Designing a minibinder for an ArsR/SmtB family transcription factor

The starting design is a 71-residue minibinder that rests its first two helices and a loop against its target, a metalloregulator ArsR/SmtB family transcription factor from Gammaproteobacteria. All structures and binding outcomes here are a prediction model's estimates, not measurements.

Target sequence: MLVDFFKCLSDETRLALITLIFQEEELCVCELVEALDIHQAKISRHLSLLRKHHILQDIKDKQWVFYRIHPELAPWAKAVIARVVKENQRNIDSAIRKLNQMGERPVRQQTCCK

Starting design: DSELDQFLPSSDPGGFYRQGIRRVLRRLRRAARRGNRDPEYYAYLFRLLRDNLPMSEATIRRAFRYVFANA

Structure prediction before any mutation:
């Protein structure tokens, strides 16, 4: 459990996903693909791993699937994530700019996600 | 910004929820000050606070009333 949590964080792509989702509260796969410019299959595999280990939770809202930091994550894990994402901010600056260029979040998801 | 701190949780591991709540409340205040009239946007912000940032509906409604009264 503890080791698996840190193994999940020990990847640049997974750290970027966690940081972006923490920053934006929820994001869909298409938003993550566009922001990170990483192939959708790779993004989906990393999201599946983070979901399997209960770091992320997927939410279905109408026709959309969003990911958020799992709300039942243990308090110590939440504290680690909160600290780690502060250190990872500079690594996602361009991804955040790309998200902002796509427009506001409710409209952006409707345009991006099919 | 210290005015919005009245709505933040007292117990919060590493500031995990406080960071998110502040961001969403600032977005709400900005939208209100700009005269945003899109009810879908306000419903979206309400949902983020209720579902992702474990605020009670009573607290969220107080926050919305406060922001609109002071916009």
């Amino acid at each position: 459990m503890l080791v698996d949590f840190f193994k999940c964080l020990s990847d640049e792509t997974r750290l970027a996903l966690i940081t972006l989702i923490f920053q934006e509260e929820e994001l869909c796969v298409c938003e993550l693909v566009e922001a990170l410019d990483i192939h959708q299959a790779k993004i989906s595999r990393h999201l599946s791993l983070l979901r399997k280990h209960h770091i992320l939770q997927d939410i279905k809202d109408k026709q959309w699937v969003f990911y958020r930091i799992h709300p039942e994550l243990a308090p110590w894990a939440k504290a680690v994530i909160a600290r780690v994402v502060k250190e990872n901010q500079r690594n996602i600056d361009s991804a955040i700019r790309k998200l902002n260029q796509m427009g506001e979040r409710p409209v952006r998801q409707q345009t991006c996600c099919k | 910004d210290s005015e919005l701190d009245q709505f933040l949780p007292s117990s919060d591991p590493g500031g995990f929820y406080r960071q998110g709540i502040r961001r969403v409340l600032r977005r709400l205040r900005r939208a209100a000050r700009r005269g945003n009239r899109d009810p879908e946007y306000y419903a979206y912000l309400f949902r983020l606070l209720r579902d992702n940032l474990p605020m009670s509906e009573a607290t969220i409604r107080r926050a919305f009333r406060y922001v609109f009264a002071n916009a």

Residues belong to the binder unless marked as the target's. In helix 1, F16 lies against target F22, I69, K78, I81 and A82, with P13, Y17 and Q19 around it, while R23 forms a salt bridge with target E25. Helix 2 meets a more polar surface: R47, L48, N52 and L53 gather around target E25, E26 and R68, and Y44 touches target R105. Each round edits the working design, meaning the best one so far.

1. Q: Do G14L, R23Y, Y44E and L53Y make this a better binder?
A: No, a worse one is predicted. The variant cannot be placed reliably on the target. Tyrosine cannot keep R23's salt bridge to target E25, which is one possible cost among these edits.

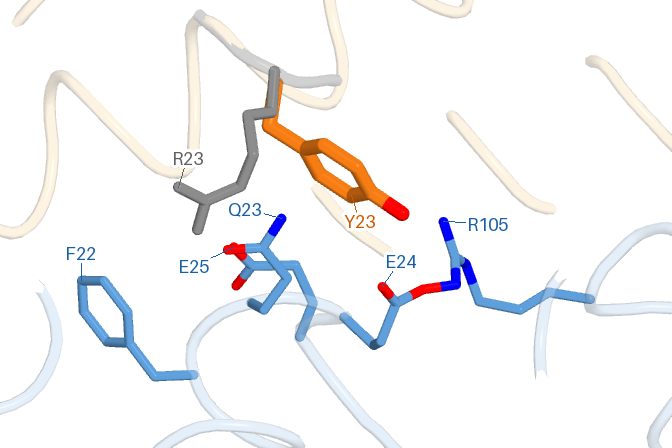
R23Y overlaid on the earlier pose, with the old side chain gray, the new one orange and target F22, Q23, E24, E25 and R105 blue. In every panel, a dashed line is a polar contact in that particular model; the discussion ignores those that don't recur across predictions.

2. Q: What is the expected outcome of G20D, V24S, D51G and L53F relative to the working design?
A: Binding is likely impaired, and no dependable pose emerges. G20D puts an acid near target E25, which may repel it, though the other edits could also contribute.

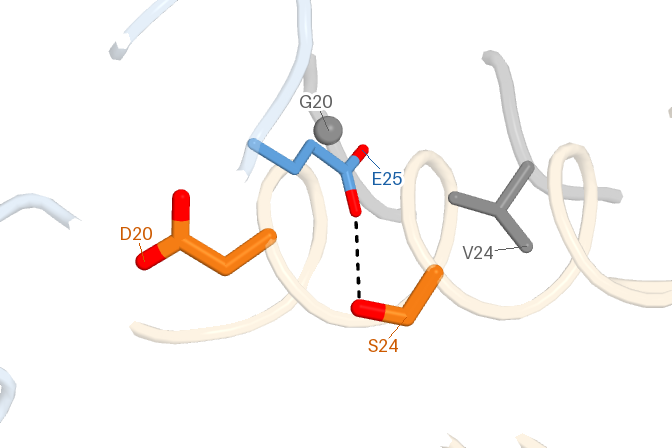
G20D and V24S beside target E25.

3. Q: Would you say the E40N, L48V variant is predicted to be an improvement?
A: No, a step backward, with an uncertain placement. E40 has no steady partner, whereas L48 rests against target E26, so the shorter valine may fail to reach.

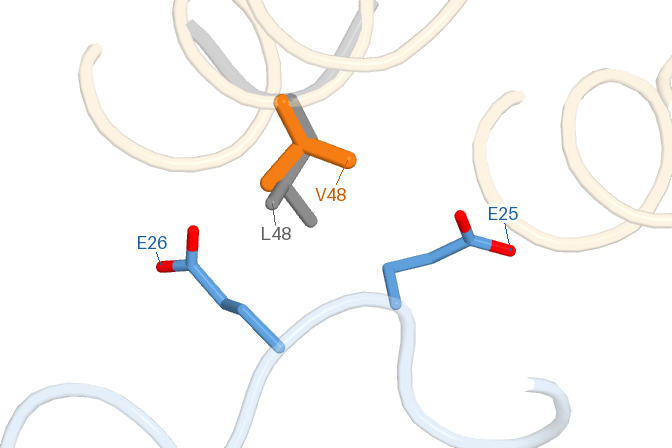
L48V overlaid on the earlier pose, near target E25 and E26.

4. Q: Does R23N alone make a better binder?
A: No, it is modelled as worse, without a settled pose. Arginine pairs with target E25 and hydrogen-bonds to the backbone of target F22 and Q23. Asparagine is shorter and neutral, and the design at this stage seems to depend on those links.

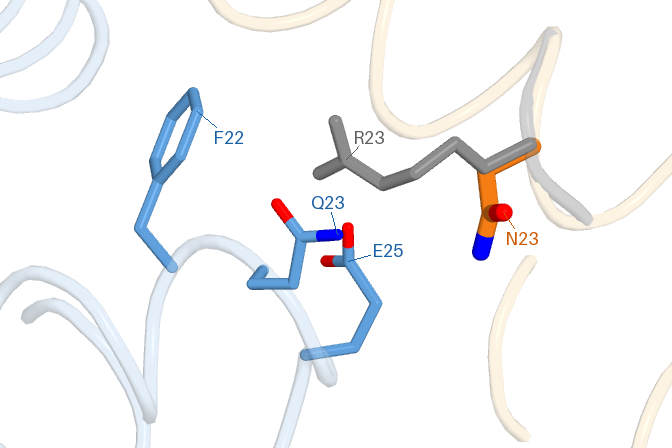
R23N overlaid on the earlier pose, near target F22, Q23 and E25.

5. Q: How are P13L and Q19M expected to affect binding?
A: They likely impair it, leaving the pose unclear. P13 sits against target P75 and K78, and Q19 against target F22 and K86. Losing proline's rigidity may loosen the loop, but the edits cannot be judged separately.

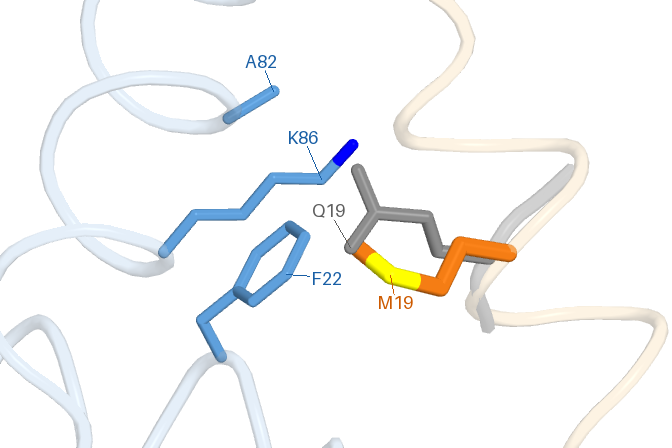
Q19M overlaid on the earlier pose, near target F22, A82 and K86.

6. Q: Is the S2A, S11E, F16Y, R23N variant predicted to improve on the working design?
A: No, it is a step backward, with no reliable placement. S2 and S11 make no lasting contact, and F16Y adds a hydroxyl at a largely nonpolar patch. R23N, already unfavorable alone, could be enough to explain the result.

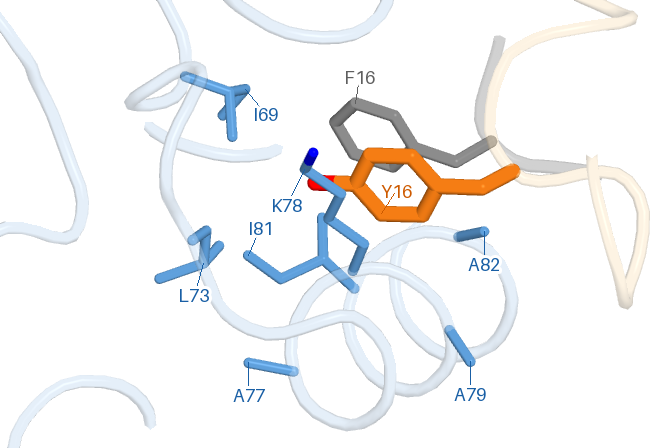
F16Y overlaid on the earlier pose, near target I69, K78, I81 and A82.

7. Q: Do Y41I and L48N make a better binder?
A: No, the prediction is worse and the pose uncertain. Y41 only grazes target E104 and P106, while L48 leans on target E26. As in round 3, losing leucine's packing may matter, though neither round isolates it.

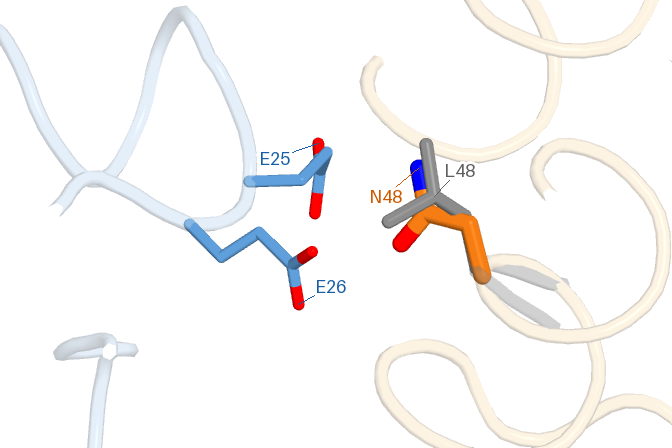
L48N overlaid on the earlier pose, near target E25 and E26.

8. Q: What binding outcome is expected from A43R and P54R?
A: Likely a large improvement, and both edits join the working design. Neither original residue has a steady contact, nor does R43, but R54 hydrogen-bonds to the backbone of target P71 despite the nearby positive charge of target K78. Elsewhere, Q19, Y41 and Y44 gain hydrogen bonds to target A82, E104 and R105 respectively, while F16 loses target I81 and N52 its bond to target E26. The interface appears to resettle, and neither edit can take sole credit.

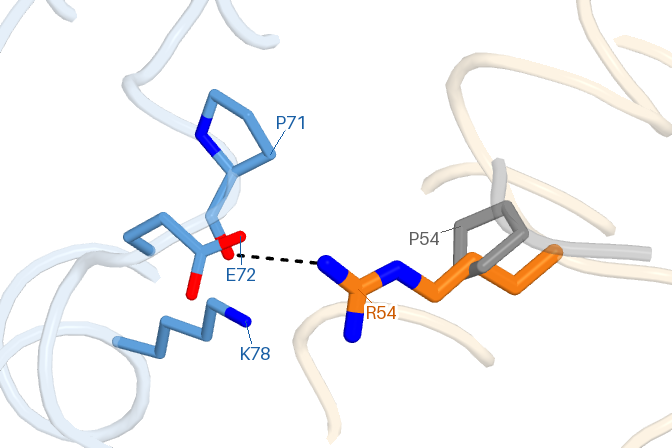
P54R with target P71, E72 and K78.

9. Q: Could you tell me whether F16I is predicted to be an improvement?
A: No, it is a large step backward. Isoleucine touches target P75, K78 and A79, giving up the ring's contacts with target F22, I69 and A82. P13 also loses packing, and Y17 its hydrogen bond to target K78. A short, branched side chain probably cannot fill this site.

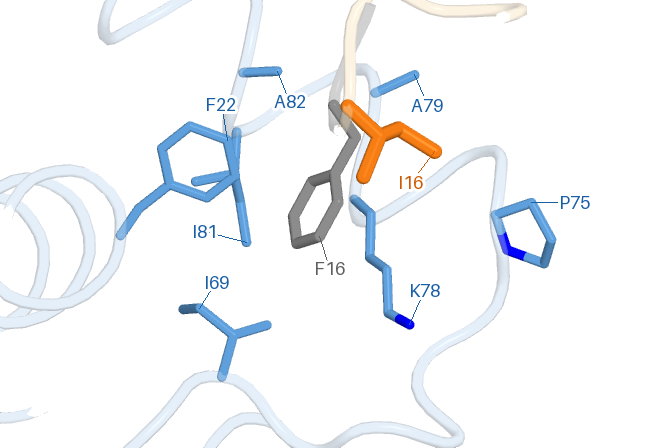
F16I among target F22, I69, P75, K78, A79 and A82.

10. Q: Does D51E make a better binder?
A: Yes, it is predicted to, and the edit is kept. Glutamate carries the same charge on a longer side chain, but both residues merely brush target R68, so the contacts do not explain the gain.

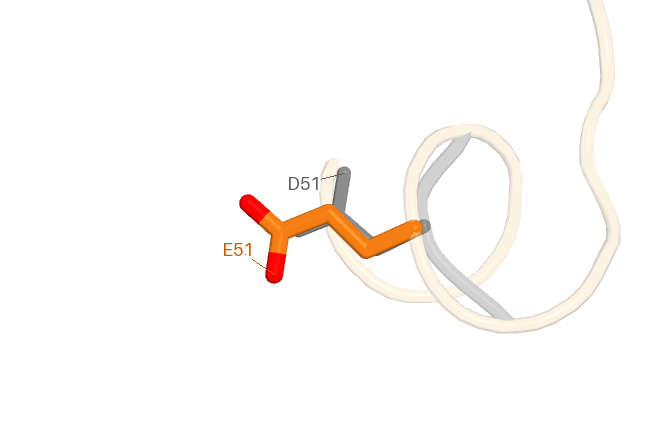
D51E, with no target residue close enough to draw.

11. Q: How is binding expected to change with Y17W, Y44I, R47Y and R54I?
A: It is likely much impaired, and the variant finds no convincing pose. Y17 hydrogen-bonds to target K78, Y44 to target E26 and R105, and R54 to target P71, while R47 pairs with target E26. Replacing them together probably strips away too much polar anchoring.

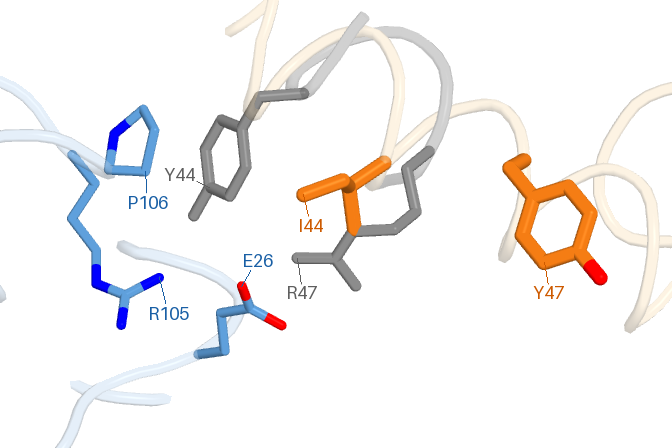
Y44I and R47Y overlaid on the earlier pose, near target E26, R105 and P106.

12. Q: Is the G14W, Y41K variant predicted to be an improvement?
A: No, a step backward. W14 settles against target A79, which glycine only grazes. K41 trades tyrosine's hydrogen bond to target E104 for a salt bridge and also bonds to the backbone of target R105. However, P13 comes away from target P75 and K78, which may outweigh those gains.

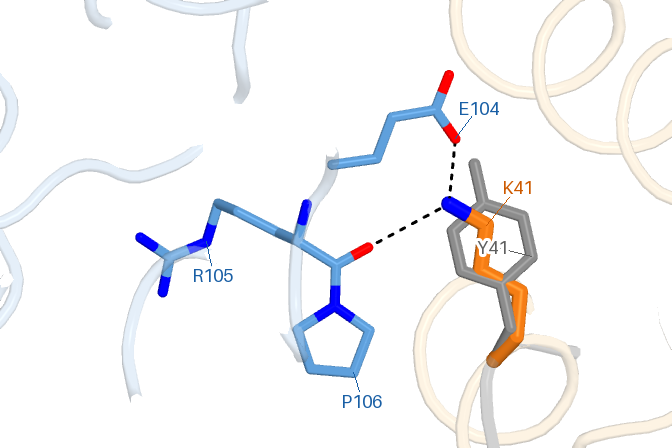
Y41K with target E104, R105 and P106.

13. Q: Do S11P, Q19E, R54G and N70H make a better binder?
A: No, a far worse one is predicted. E19 gains a salt bridge with target K86 but loses the backbone hydrogen bond to target A82, and G54 loses the one to target P71. Positions 11 and 70 have no steady contact either way. The new charge pair apparently cannot offset the other changes.

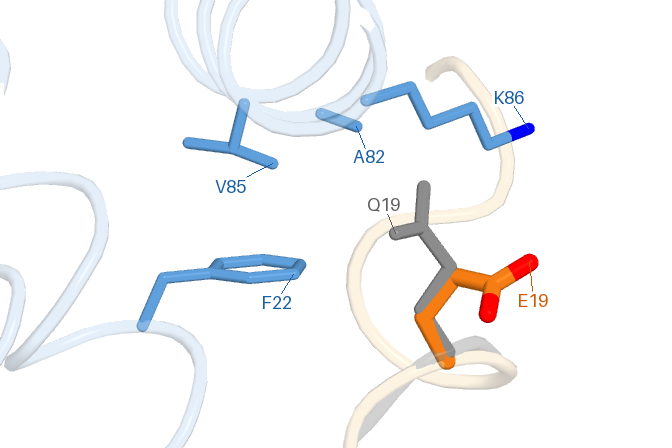
Q19E with target F22, A82, V85 and K86.

14. Q: What is the expected outcome of L4F, Q19L, R23N and N36P?
A: Binding is likely improved, and all four are carried forward. L19 lies against target F22 and A82, plausibly suiting that nonpolar spot better than glutamine, while F4 and P36 make no steady contact. N23 only skims target F22 and Q23, but R23 has by now lost its salt bridge and hydrogen bonds, so replacing it may cost less than in round 4. Elsewhere, R27 gains a hydrogen bond to the backbone of target E24 and N52 one to target E25, while Y17 loses its packing against target K78. No single edit is isolated.

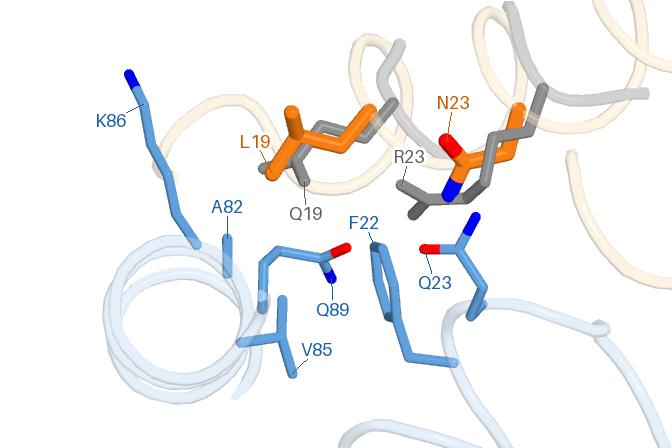
Q19L and R23N with target F22, Q23, A82 and K86.

15. Q: Would you say G14A, L19K, R27M and L53V are predicted to improve on the working design?
A: No, they are a large step backward, with no trustworthy pose. Possible causes include a charge beside target F22 and A82, the loss of R27's bond to target E24, and a shorter reach from position 53 to target E25.

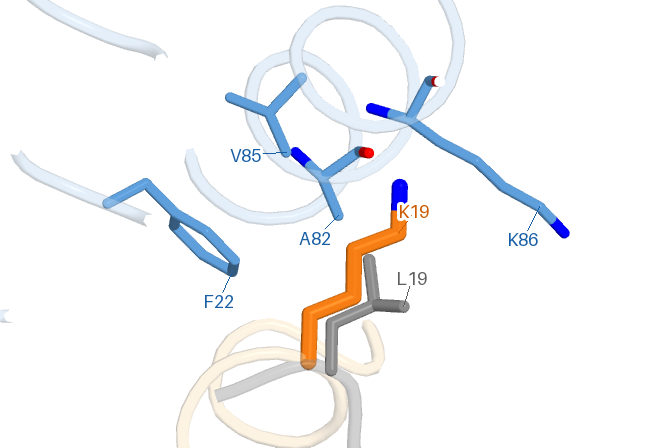
L19K overlaid on the earlier pose, near target F22, A82, V85 and K86.

16. Q: Do F16M, L19I, G20D and N52T make a better binder?
A: No, it is modelled as far worse, and its placement is unresolved. The edits reshape the packing around target F22, put an acid near target E25 and replace N52, which hydrogen-bonds to target E25 and R68. Any of these could contribute.

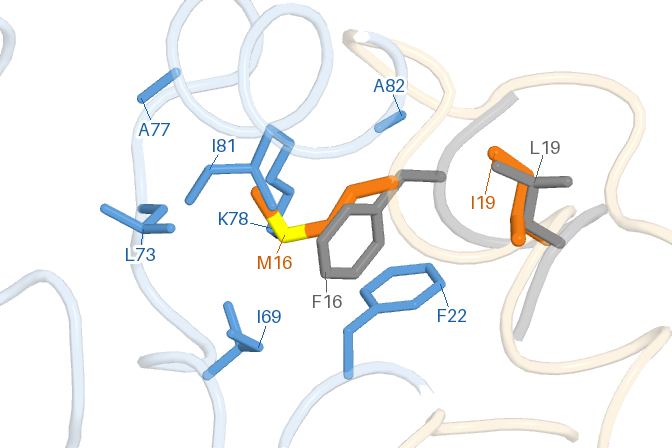
F16M and L19I overlaid on the earlier pose, near target F22, I69, K78 and A82.

17. Q: How are P13L and R27V expected to affect binding?
A: They likely impair it greatly, leaving no clear pose. Valine cannot reproduce R27's bond to the backbone of target E24, and leucine may disturb the loop's fit against target P75 and K78, as suspected in round 5.

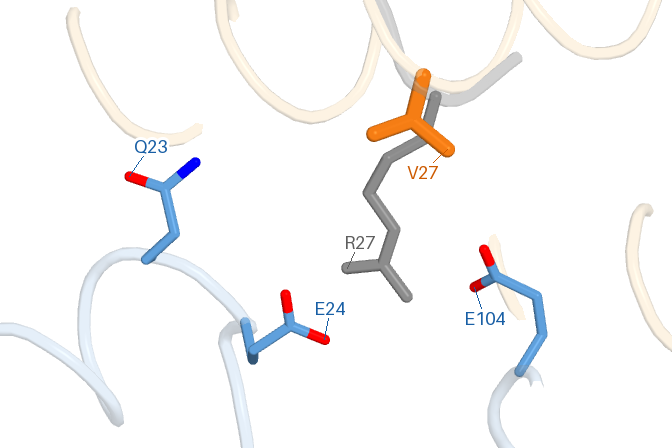
R27V overlaid on the earlier pose, near target Q23, E24 and E104.

18. Q: Is F16Y alone predicted to be an improvement?
A: No, it is roughly equal, so F16 stays. Tyrosine keeps the contacts with target F22, I69 and K78. Set beside F16I, this suggests that the aromatic ring matters and an added hydroxyl is tolerated.

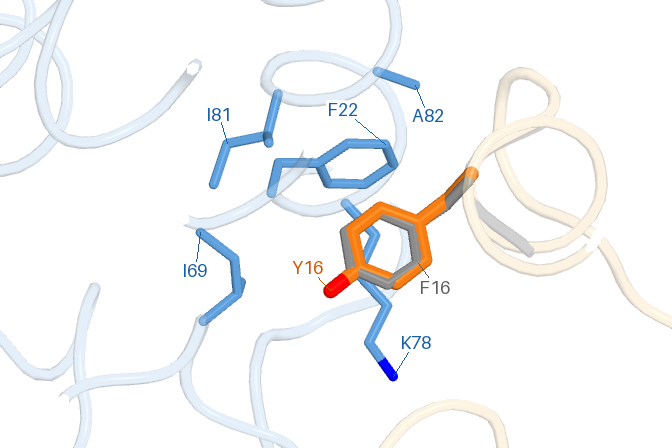
F16Y among target F22, I69, K78, I81 and A82.

19. Q: Do F16Y, L19M, Y44S and R47K make a better binder?
A: No, a far worse one is predicted, with no dependable pose. F16Y is tolerated alone, so suspicion falls on the others. Serine probably cannot span Y44's contacts with target E26, R105 and P106, lysine may pair less well with target E26, and methionine may fit differently against target F22.

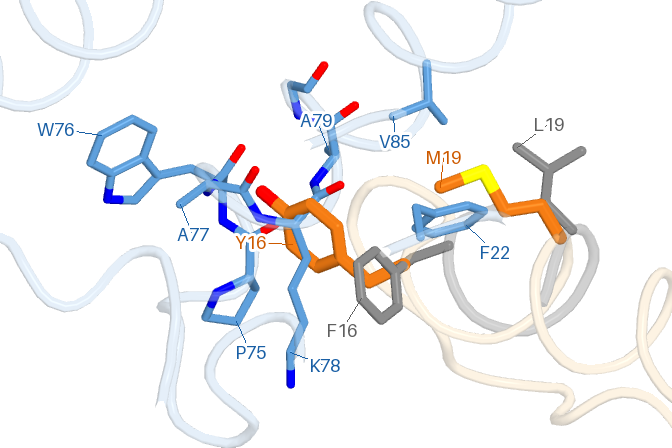
F16Y and L19M overlaid on the earlier pose, near target F22, K78, A79 and V85.

The best design overall comes from round 14 and carries L4F, Q19L, R23N, N36P, A43R, D51E and P54R. It is predicted to bind far better than the start, with a confidently modelled interface.

Final design: DSEFDQFLPSSDPGGFYRLGIRNVLRRLRRAARRGPRDPEYYRYLFRLLRENLRMSEATIRRAFRYVFANA

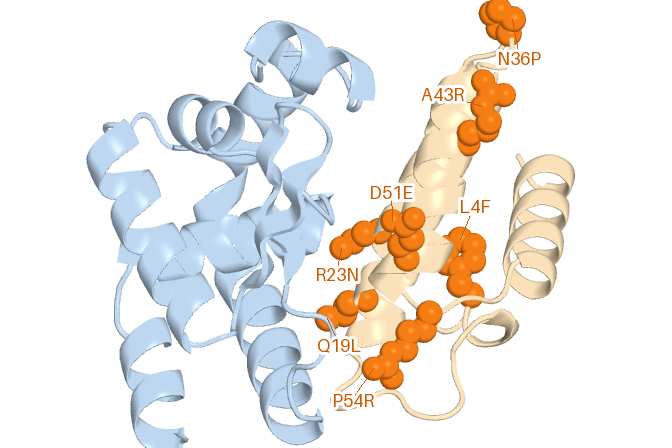
The final complex, with the target pale blue, the binder pale orange and the side chains that differ from the start as orange spheres.

What does this target want from a binder? At the patch formed by target F22, I69, K78 and A82, the predictions favor an aromatic ring at position 16, supported by P13, the hydrogen-bonding Y17 and leucine at 19. At the acidic stretch of target E24 to E26, they favor hydrogen-bond donors and positive charge, supplied by R27, Y44, R47 and N52, with leucines packing at 48 and 53. Tyrosines at 41 and 44 extend the interface to target E104 to P106. Glutamate at 51 and the arginine pair at 43 and 54 are also favored, although they make little direct contact in the final model.

The predictions argue against isoleucine at 16. Less certainly, because the edits come in groups, they also disfavor leucine at 13, a charge at 19, aspartate at 20, smaller side chains at 48, and replacing R27, Y44, R47 or R54. A new salt bridge is not enough on its own: the variants that gain one at 19 or 41 give up other contacts and are predicted to bind worse.